# A minibinder for a gamma-butyrobetaine hydroxylase-like domain

Target, a bacterial gamma-butyrobetaine hydroxylase-like N-terminal domain-containing protein: MGTGAFPEPIEVRHERSARRLVVTWDDGHVSTFPLDYLRSWCPCASCQGHAPTARYLDLTGQELVHVEGVGNYALGLTWADGHSTGIFSFRLLRRLCPCEACGGEKRS

Starting minibinder, 82 residues: SNNMSARDFEDQAMFIFRMDMLEFIEENPGASVAEFRRFFREDRRMFRRIARHYGLSFASLERRLRREFRRLMRVFLAKKAQ

The predicted pose of the binder on its target:
């Protein structure tokens, strides 16, 4: 875990009709993120406030309009409602992976 | 791109940082202090580079990260002793 804790994506794909973001990692793992799930774990201050622990927002109907790389360490996601301040580090994204093996992030 | 304020960036970074550190502590009970410090430095480097991407100063965040890491080191050591 510790020495391999910095995952790198080799492909990021927005599957618009399926409403999901798919990340293929350099270790061969594939993470499939429903858009509502990602939006609901947005780490930005306006979404999380000043809470000491993660809060799941339970938002629905979310649409993604833009994805960009941030400093070679993260993705910046822009949502259809204009929200764009969340920084999804690659480490955070890998932690959030909802597959059976990874287990995803627990709701509060 | 967007107009992220320094406060928004720092609060978000602290949130992500705490999650990274707590996950390390939970998943690596046998890790040495040196290994935990190295993990901290890797995360700190990440946030420095993200700050540079947004054109934001890193000095204030660095002080917050170091302070929080000292608190989390005590948590790490307490868990190791169990």
């Amino acid at each position: 875990m510790g020495t391999g804790a910095f995952p790198e994506p080799i492909e990021v794909r927005h599957e618009r009709s399926a409403r999901r973001l798919v990340v293929t990692w350099d270790d061969g793992h594939v993470s499939t993120f429903p858009l509502d799930y990602l939006r609901s774990w947005c780490p930005c201050a306006s979404c999380q406030g000043h809470a000491p622990t993660a809060r799941y927002l339970d938002l629905t109907g979310q649409e993604l309009v833009h994805v960009e790389g941030v400093g070679n360490y993260a993705l910046g996601l822009t949502w259809a409602d204009g929200h764009s301040t969340g920084i999804f580090s690659f480490r955070l994204l890998r932690r959030l992976c909802p597959c059976e093996a990874c287990g995803g992030e627990k709701r509060s | 791109s967007n107009n992220m304020s320094a406060r928004d960036f720092e609060d978000q970074a602290m949130f992500i940082f705490r999650m990274d550190m707590l996950e390390f502590i939970e998943e690596n009970p046998g890790a040495s202090v040196a290994e935990f410090r190295r993990f901290f430095r890797e995360d700190r480097r990440m946030f420095r580079r993200i700050a540079r991407h947004y054109g934001l100063s890193f000095a204030s965040l660095e002080r917050r990260l170091r302070r929080e890491f000292r608190r989390l080191m005590r948590v790490f050591l307490a868990k190791k002793a169990q």

The binder meets the target mainly through two helices. Helix 1 runs past target Pro43, Ile87 and Arg95, while helix 2 faces target Val70, Tyr73 and Arg91.

All structures and binding effects here are computed, not measured. Each round compares one substitution with the parent, the best design so far. Residues belong to the binder unless labelled as the target's.

## Helix 1 and its flanking loops

Round 1. Is the F15Y variant predicted to be the better binder here?

Result: No, it is predicted to be comparable, and the parent stays. Phe15, in helix 1, rests against target Pro43, Gln48, Thr53 and Ala54. Tyrosine adds a hydroxyl and keeps only target Pro43 and Ala54, suggesting that the other contacts contribute little.

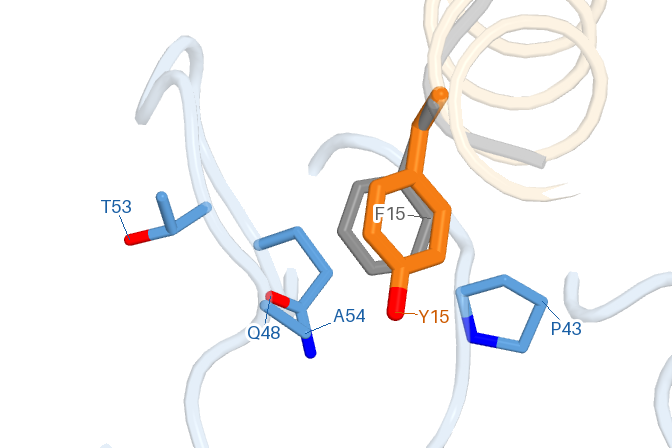
F15Y with target Pro43, Gln48, Thr53 and Ala54, showing the old side chain in gray, the new in orange and target residues in blue. Throughout, dashed lines are the polar contacts of just the one model drawn; the text goes by what most predictions agree on, which may be fewer bonds.

Round 2. In the computational model, does M4Y tighten or loosen the complex?

Result: It loosens the modelled complex. Met4, in the N-terminal loop, lies against target Thr85 and Ile87. Tyrosine keeps both and hydrogen-bonds to the backbone of target Ser84. However, Asp20 loses its salt bridge to target Arg95 and Met46 leaves target Phe6, which may outweigh the gain.

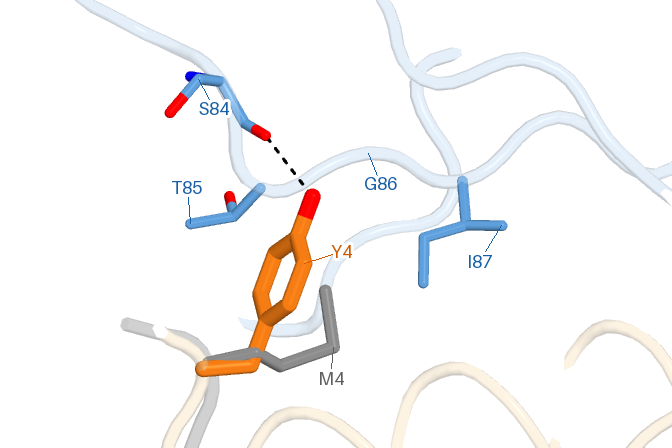
M4Y with target Ser84, Thr85, Gly86 and Ile87.

Round 3. Is N28L expected to make this a weaker binder?

Result: Yes, it is predicted weaker. Asn28, in the loop between the helices, has no stable partner on the target. Leucine reaches target Met1, while Met46 loses target Phe6. A nonpolar contact with a probably mobile chain end seems to offer little.

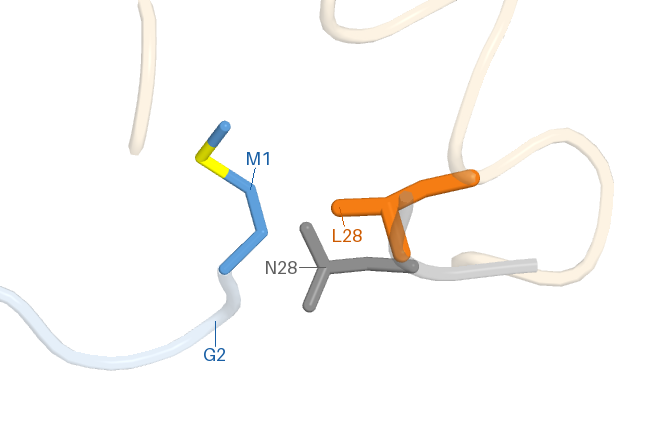
N28L with target Met1 and Gly2.

Round 4. Is D11E predicted to improve on the parent?

Result: No, the two are roughly equal, so Asp11 stays. This helix 1 residue hydrogen-bonds to target His50, whereas the longer glutamate simply leans against it. Either acid appears acceptable.

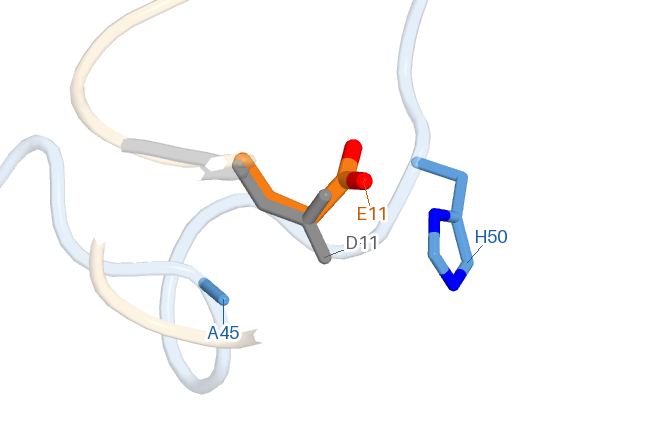
D11E with target Ala45 and His50.

Round 5. Is the Q12I variant predicted to be the better binder?

Result: No, it is predicted far worse. Gln12, in helix 1, nestles among target Pro43, Cys44, Gly86 and Ile87 and hydrogen-bonds to the backbone of target Thr85 and Ile87. The variant cannot be placed reliably. Isoleucine has no amide, so it probably leaves those backbone groups unsatisfied.

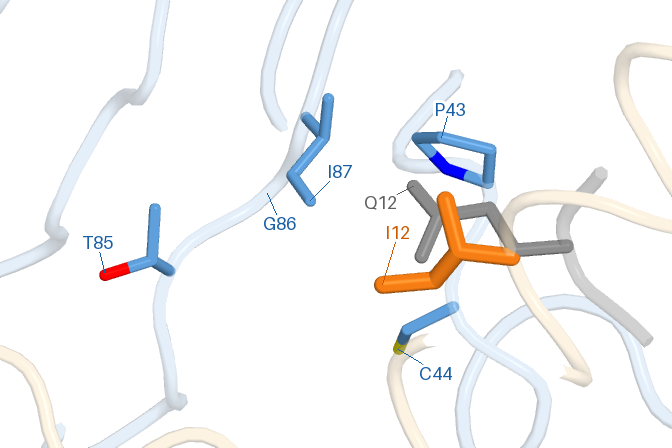
Q12I with target Pro43, Cys44, Thr85, Gly86 and Ile87.

Round 6. Does D20N tighten or loosen the modelled complex?

Result: It loosens the modelled complex greatly. Asp20, in helix 1, touches target Arg91 and forms a salt bridge with target Arg95. Asparagine is similar in size but neutral, which points to charge as the requirement, although the variant's own contacts are uncertain.

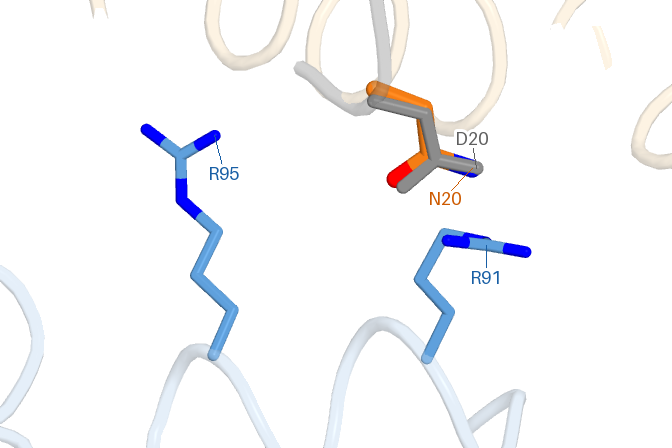
D20N with target Arg91 and Arg95.

## Helix 2 and the aspartates of helix 1

Round 7. Does I50V weaken predicted binding?

Result: Yes, predicted binding is weaker. Ile50, in helix 2, spans target Val70 and Ile87, but valine, one carbon smaller, reaches only the former. Elsewhere, Phe39 gains target Met1 and Met46 loses target Phe6. Poorer coverage of the hydrophobic patch is the likely cost.

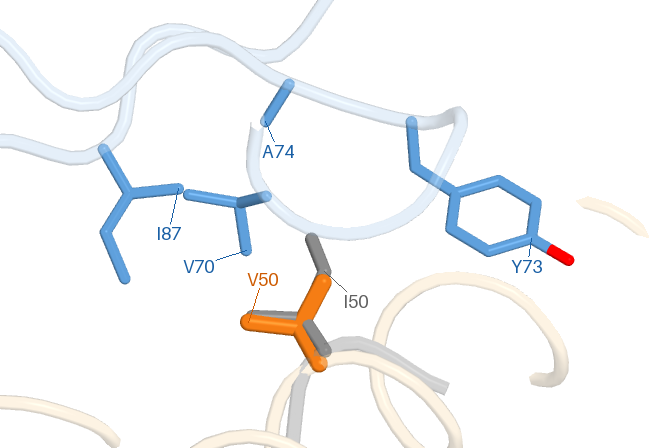
I50V with target Val70, Tyr73, Ala74 and Ile87.

Round 8. Would D43Y be a predicted improvement on the parent?

Result: No, it is a step backward. Asp43, in helix 2, forms a salt bridge with target Arg91. Tyrosine lies against that arginine without balancing its charge, and Asp20 and Phe39 both lose touch with it. Met46 also loses target Phe6. A small acid seems to suit this cluster better than a bulky ring.

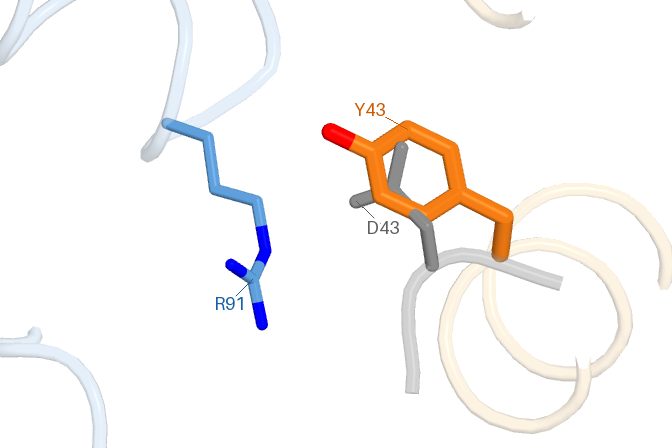
D43Y with target Arg91.

Round 9. Is the M46H variant predicted to bind better?

Result: No, it is predicted worse. From helix 2, Met46 contacts target Phe6, Tyr73 and Ser89. Histidine retains only target Tyr73, perhaps because a rigid, polar ring follows this surface less well than a flexible chain.

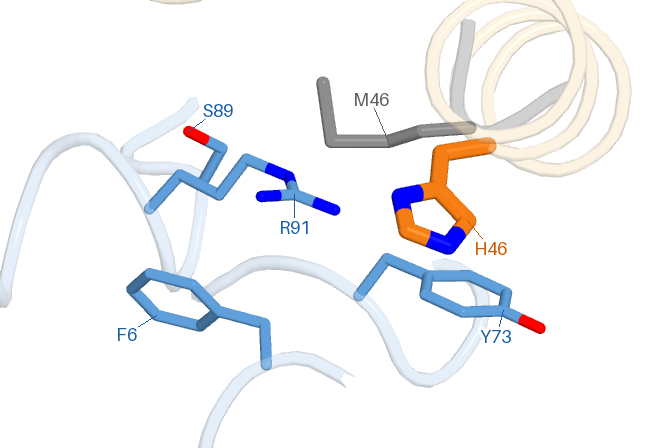
M46H with target Phe6, Tyr73, Ser89 and Arg91.

Round 10. In the model, does D20Y tighten or loosen the complex?

Result: The modelled complex is far looser, and no dependable bound arrangement emerges. Like asparagine, tyrosine cannot replace the salt bridge from Asp20 to target Arg95. Similar outcomes from a small and a large neutral residue strengthen the case for charge.

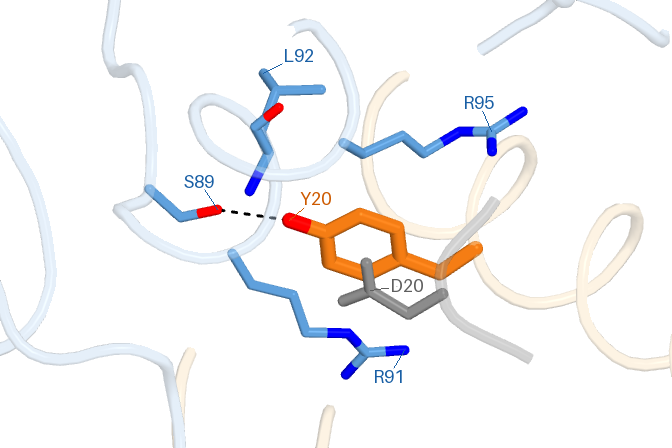
D20Y with target Ser89, Arg91, Leu92 and Arg95.

Round 11. Is H53N expected to make the binder weaker?

Result: Yes, it is predicted weaker. His53, in helix 2, sits against target Val70. Asparagine keeps that contact and adds a hydrogen bond to the backbone of target Gly71, so the contacts alone do not explain the decline.

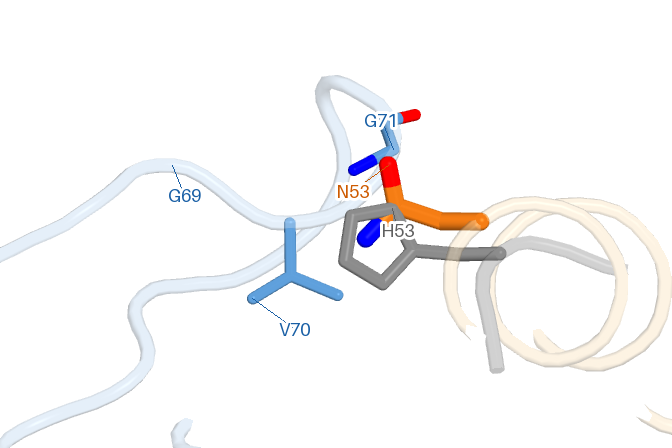
H53N with target Gly69, Val70 and Gly71.

Round 12. Is D8L predicted to be an advance on the parent?

Result: No, it is a large step backward. Asp8, in helix 1, touches target Ala45, and the leucine variant has no trustworthy placement. That modest contact hardly accounts for the loss, though the position may need a small polar or charged group.

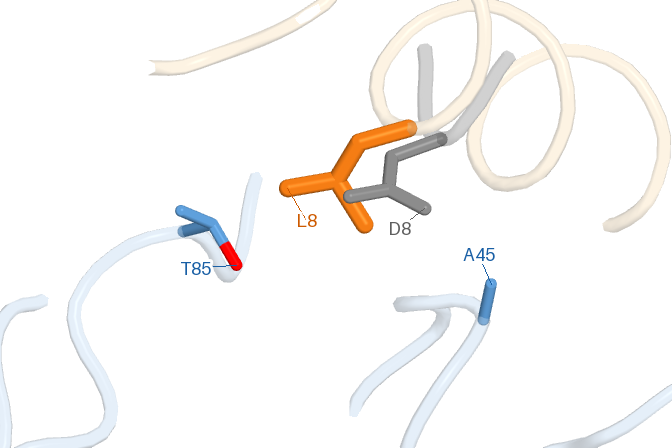
D8L with target Ala45 and Thr85.

## Both helices and their connecting loop

Round 13. Is the R49G variant predicted to be the better binder?

Result: Yes, it is predicted better and becomes the parent. Arg49, in helix 2, lies against target Tyr73, while glycine only grazes target Gly71 and Tyr73. The contacts offer no clear explanation, and glycine usually destabilizes helices. Removing a bulky, charged side chain may let the surfaces settle together.

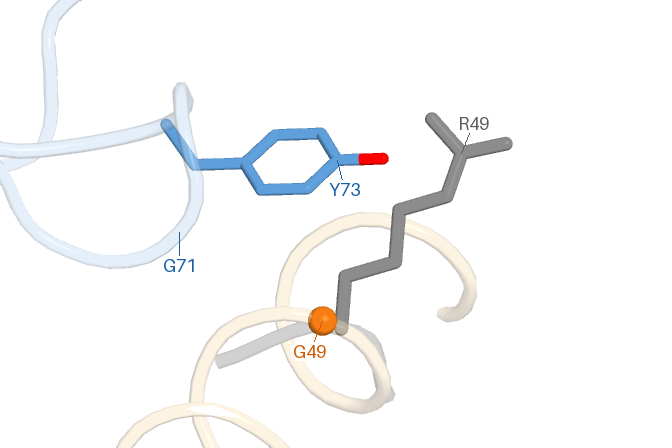
R49G with target Gly71 and Tyr73.

Round 14. Does I16M tighten or loosen the computed complex?

Result: It tightens the computed complex and joins R49G in the parent. Ile16, in helix 1, touches only target Pro43. Methionine keeps that contact and extends to target Ile87, Phe88, Ser89 and Leu92, while Met19 regains a contact with target Arg95 seen in the starting design. The longer, unbranched chain apparently fills space that isoleucine cannot reach.

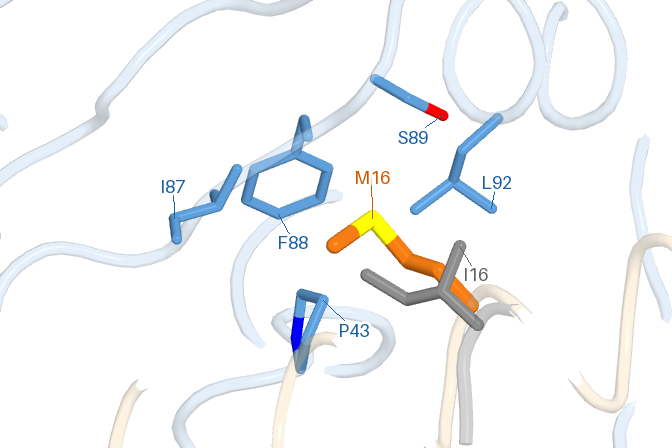
I16M with target Pro43, Ile87, Phe88, Ser89 and Leu92.

Round 15. Does N28S make this a weaker binder in the model?

Result: No, predicted binding is essentially unchanged, and the parent stays. Asn28 now just brushes target Thr3, and serine makes no lasting contact. Together with N28L, this suggests that the loop accepts small polar residues more readily than a larger nonpolar one.

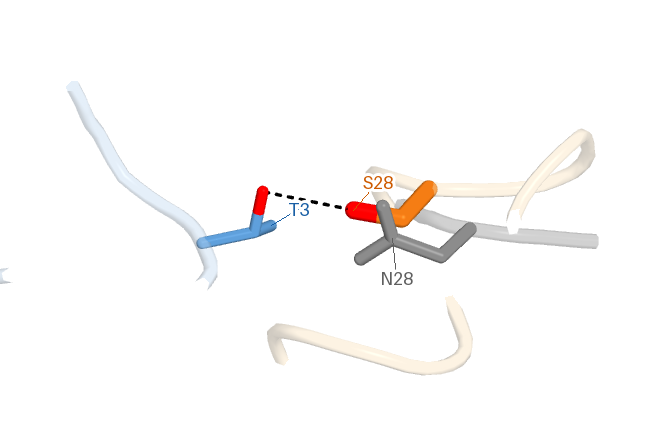
N28S with target Thr3.

Round 16. Is M46F predicted to improve on the parent?

Result: No, it is a large step backward. In this parent Met46 contacts target Tyr73 and Ser89. Phenylalanine keeps both, and Asp11 gains target Ala45, so the contacts leave the drop unexplained. Since histidine also fares worse, the position may accommodate rings poorly.

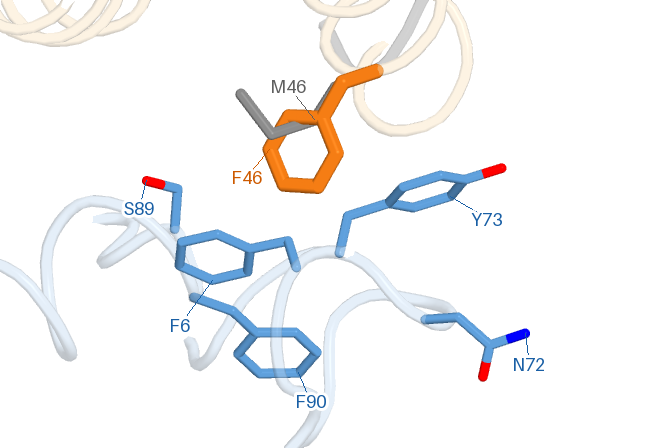
M46F with target Phe6, Asn72, Tyr73, Ser89 and Phe90.

## The whole interface

The best design is I16M+R49G. It ranks far above the start, and its interface is predicted with confidence.

Final sequence: SNNMSARDFEDQAMFMFRMDMLEFIEENPGASVAEFRRFFREDRRMFRGIARHYGLSFASLERRLRREFRRLMRVFLAKKAQ

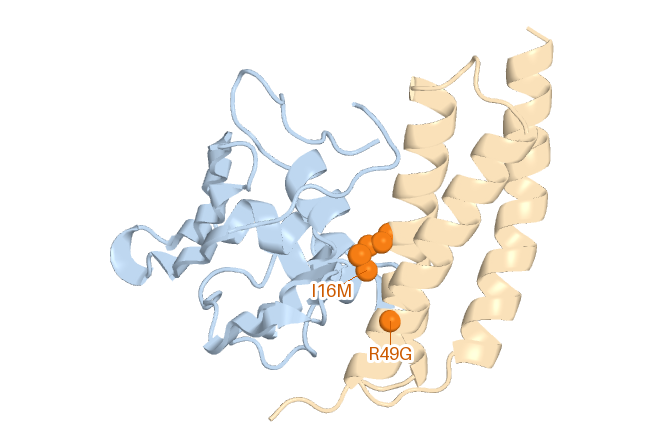
The final complex, with the target in pale blue, the binder in pale orange and the I16M+R49G positions as orange spheres.

On helix 1, the predictions favor glutamine at 12 to hydrogen-bond with the target backbone, and a long, flexible methionine at 16 to reach from target Pro43 to Leu92. They also favor keeping Asp8, which hydrogen-bonds to target Ser84 in the final complex.

The target's arginines call for acids. Asp20 pairs with target Arg95, as does the untested Glu23, and Asp43 pairs with target Arg91. On helix 2, the predictions favor flexible Met46 against target Tyr73, hydrophobic Ile50 across target Val70 and Ile87, histidine over asparagine at 53, and glycine over arginine at 49.

Positions 11, 15 and 28 tolerate the conservative substitutions tried. The predictions argue most strongly against replacing Asp8 or Gln12 with a nonpolar residue, neutralizing Asp20, or putting phenylalanine at 46. They also disfavor tyrosine at 4 or 43, leucine at 28, histidine at 46 and a shorter side chain at 50.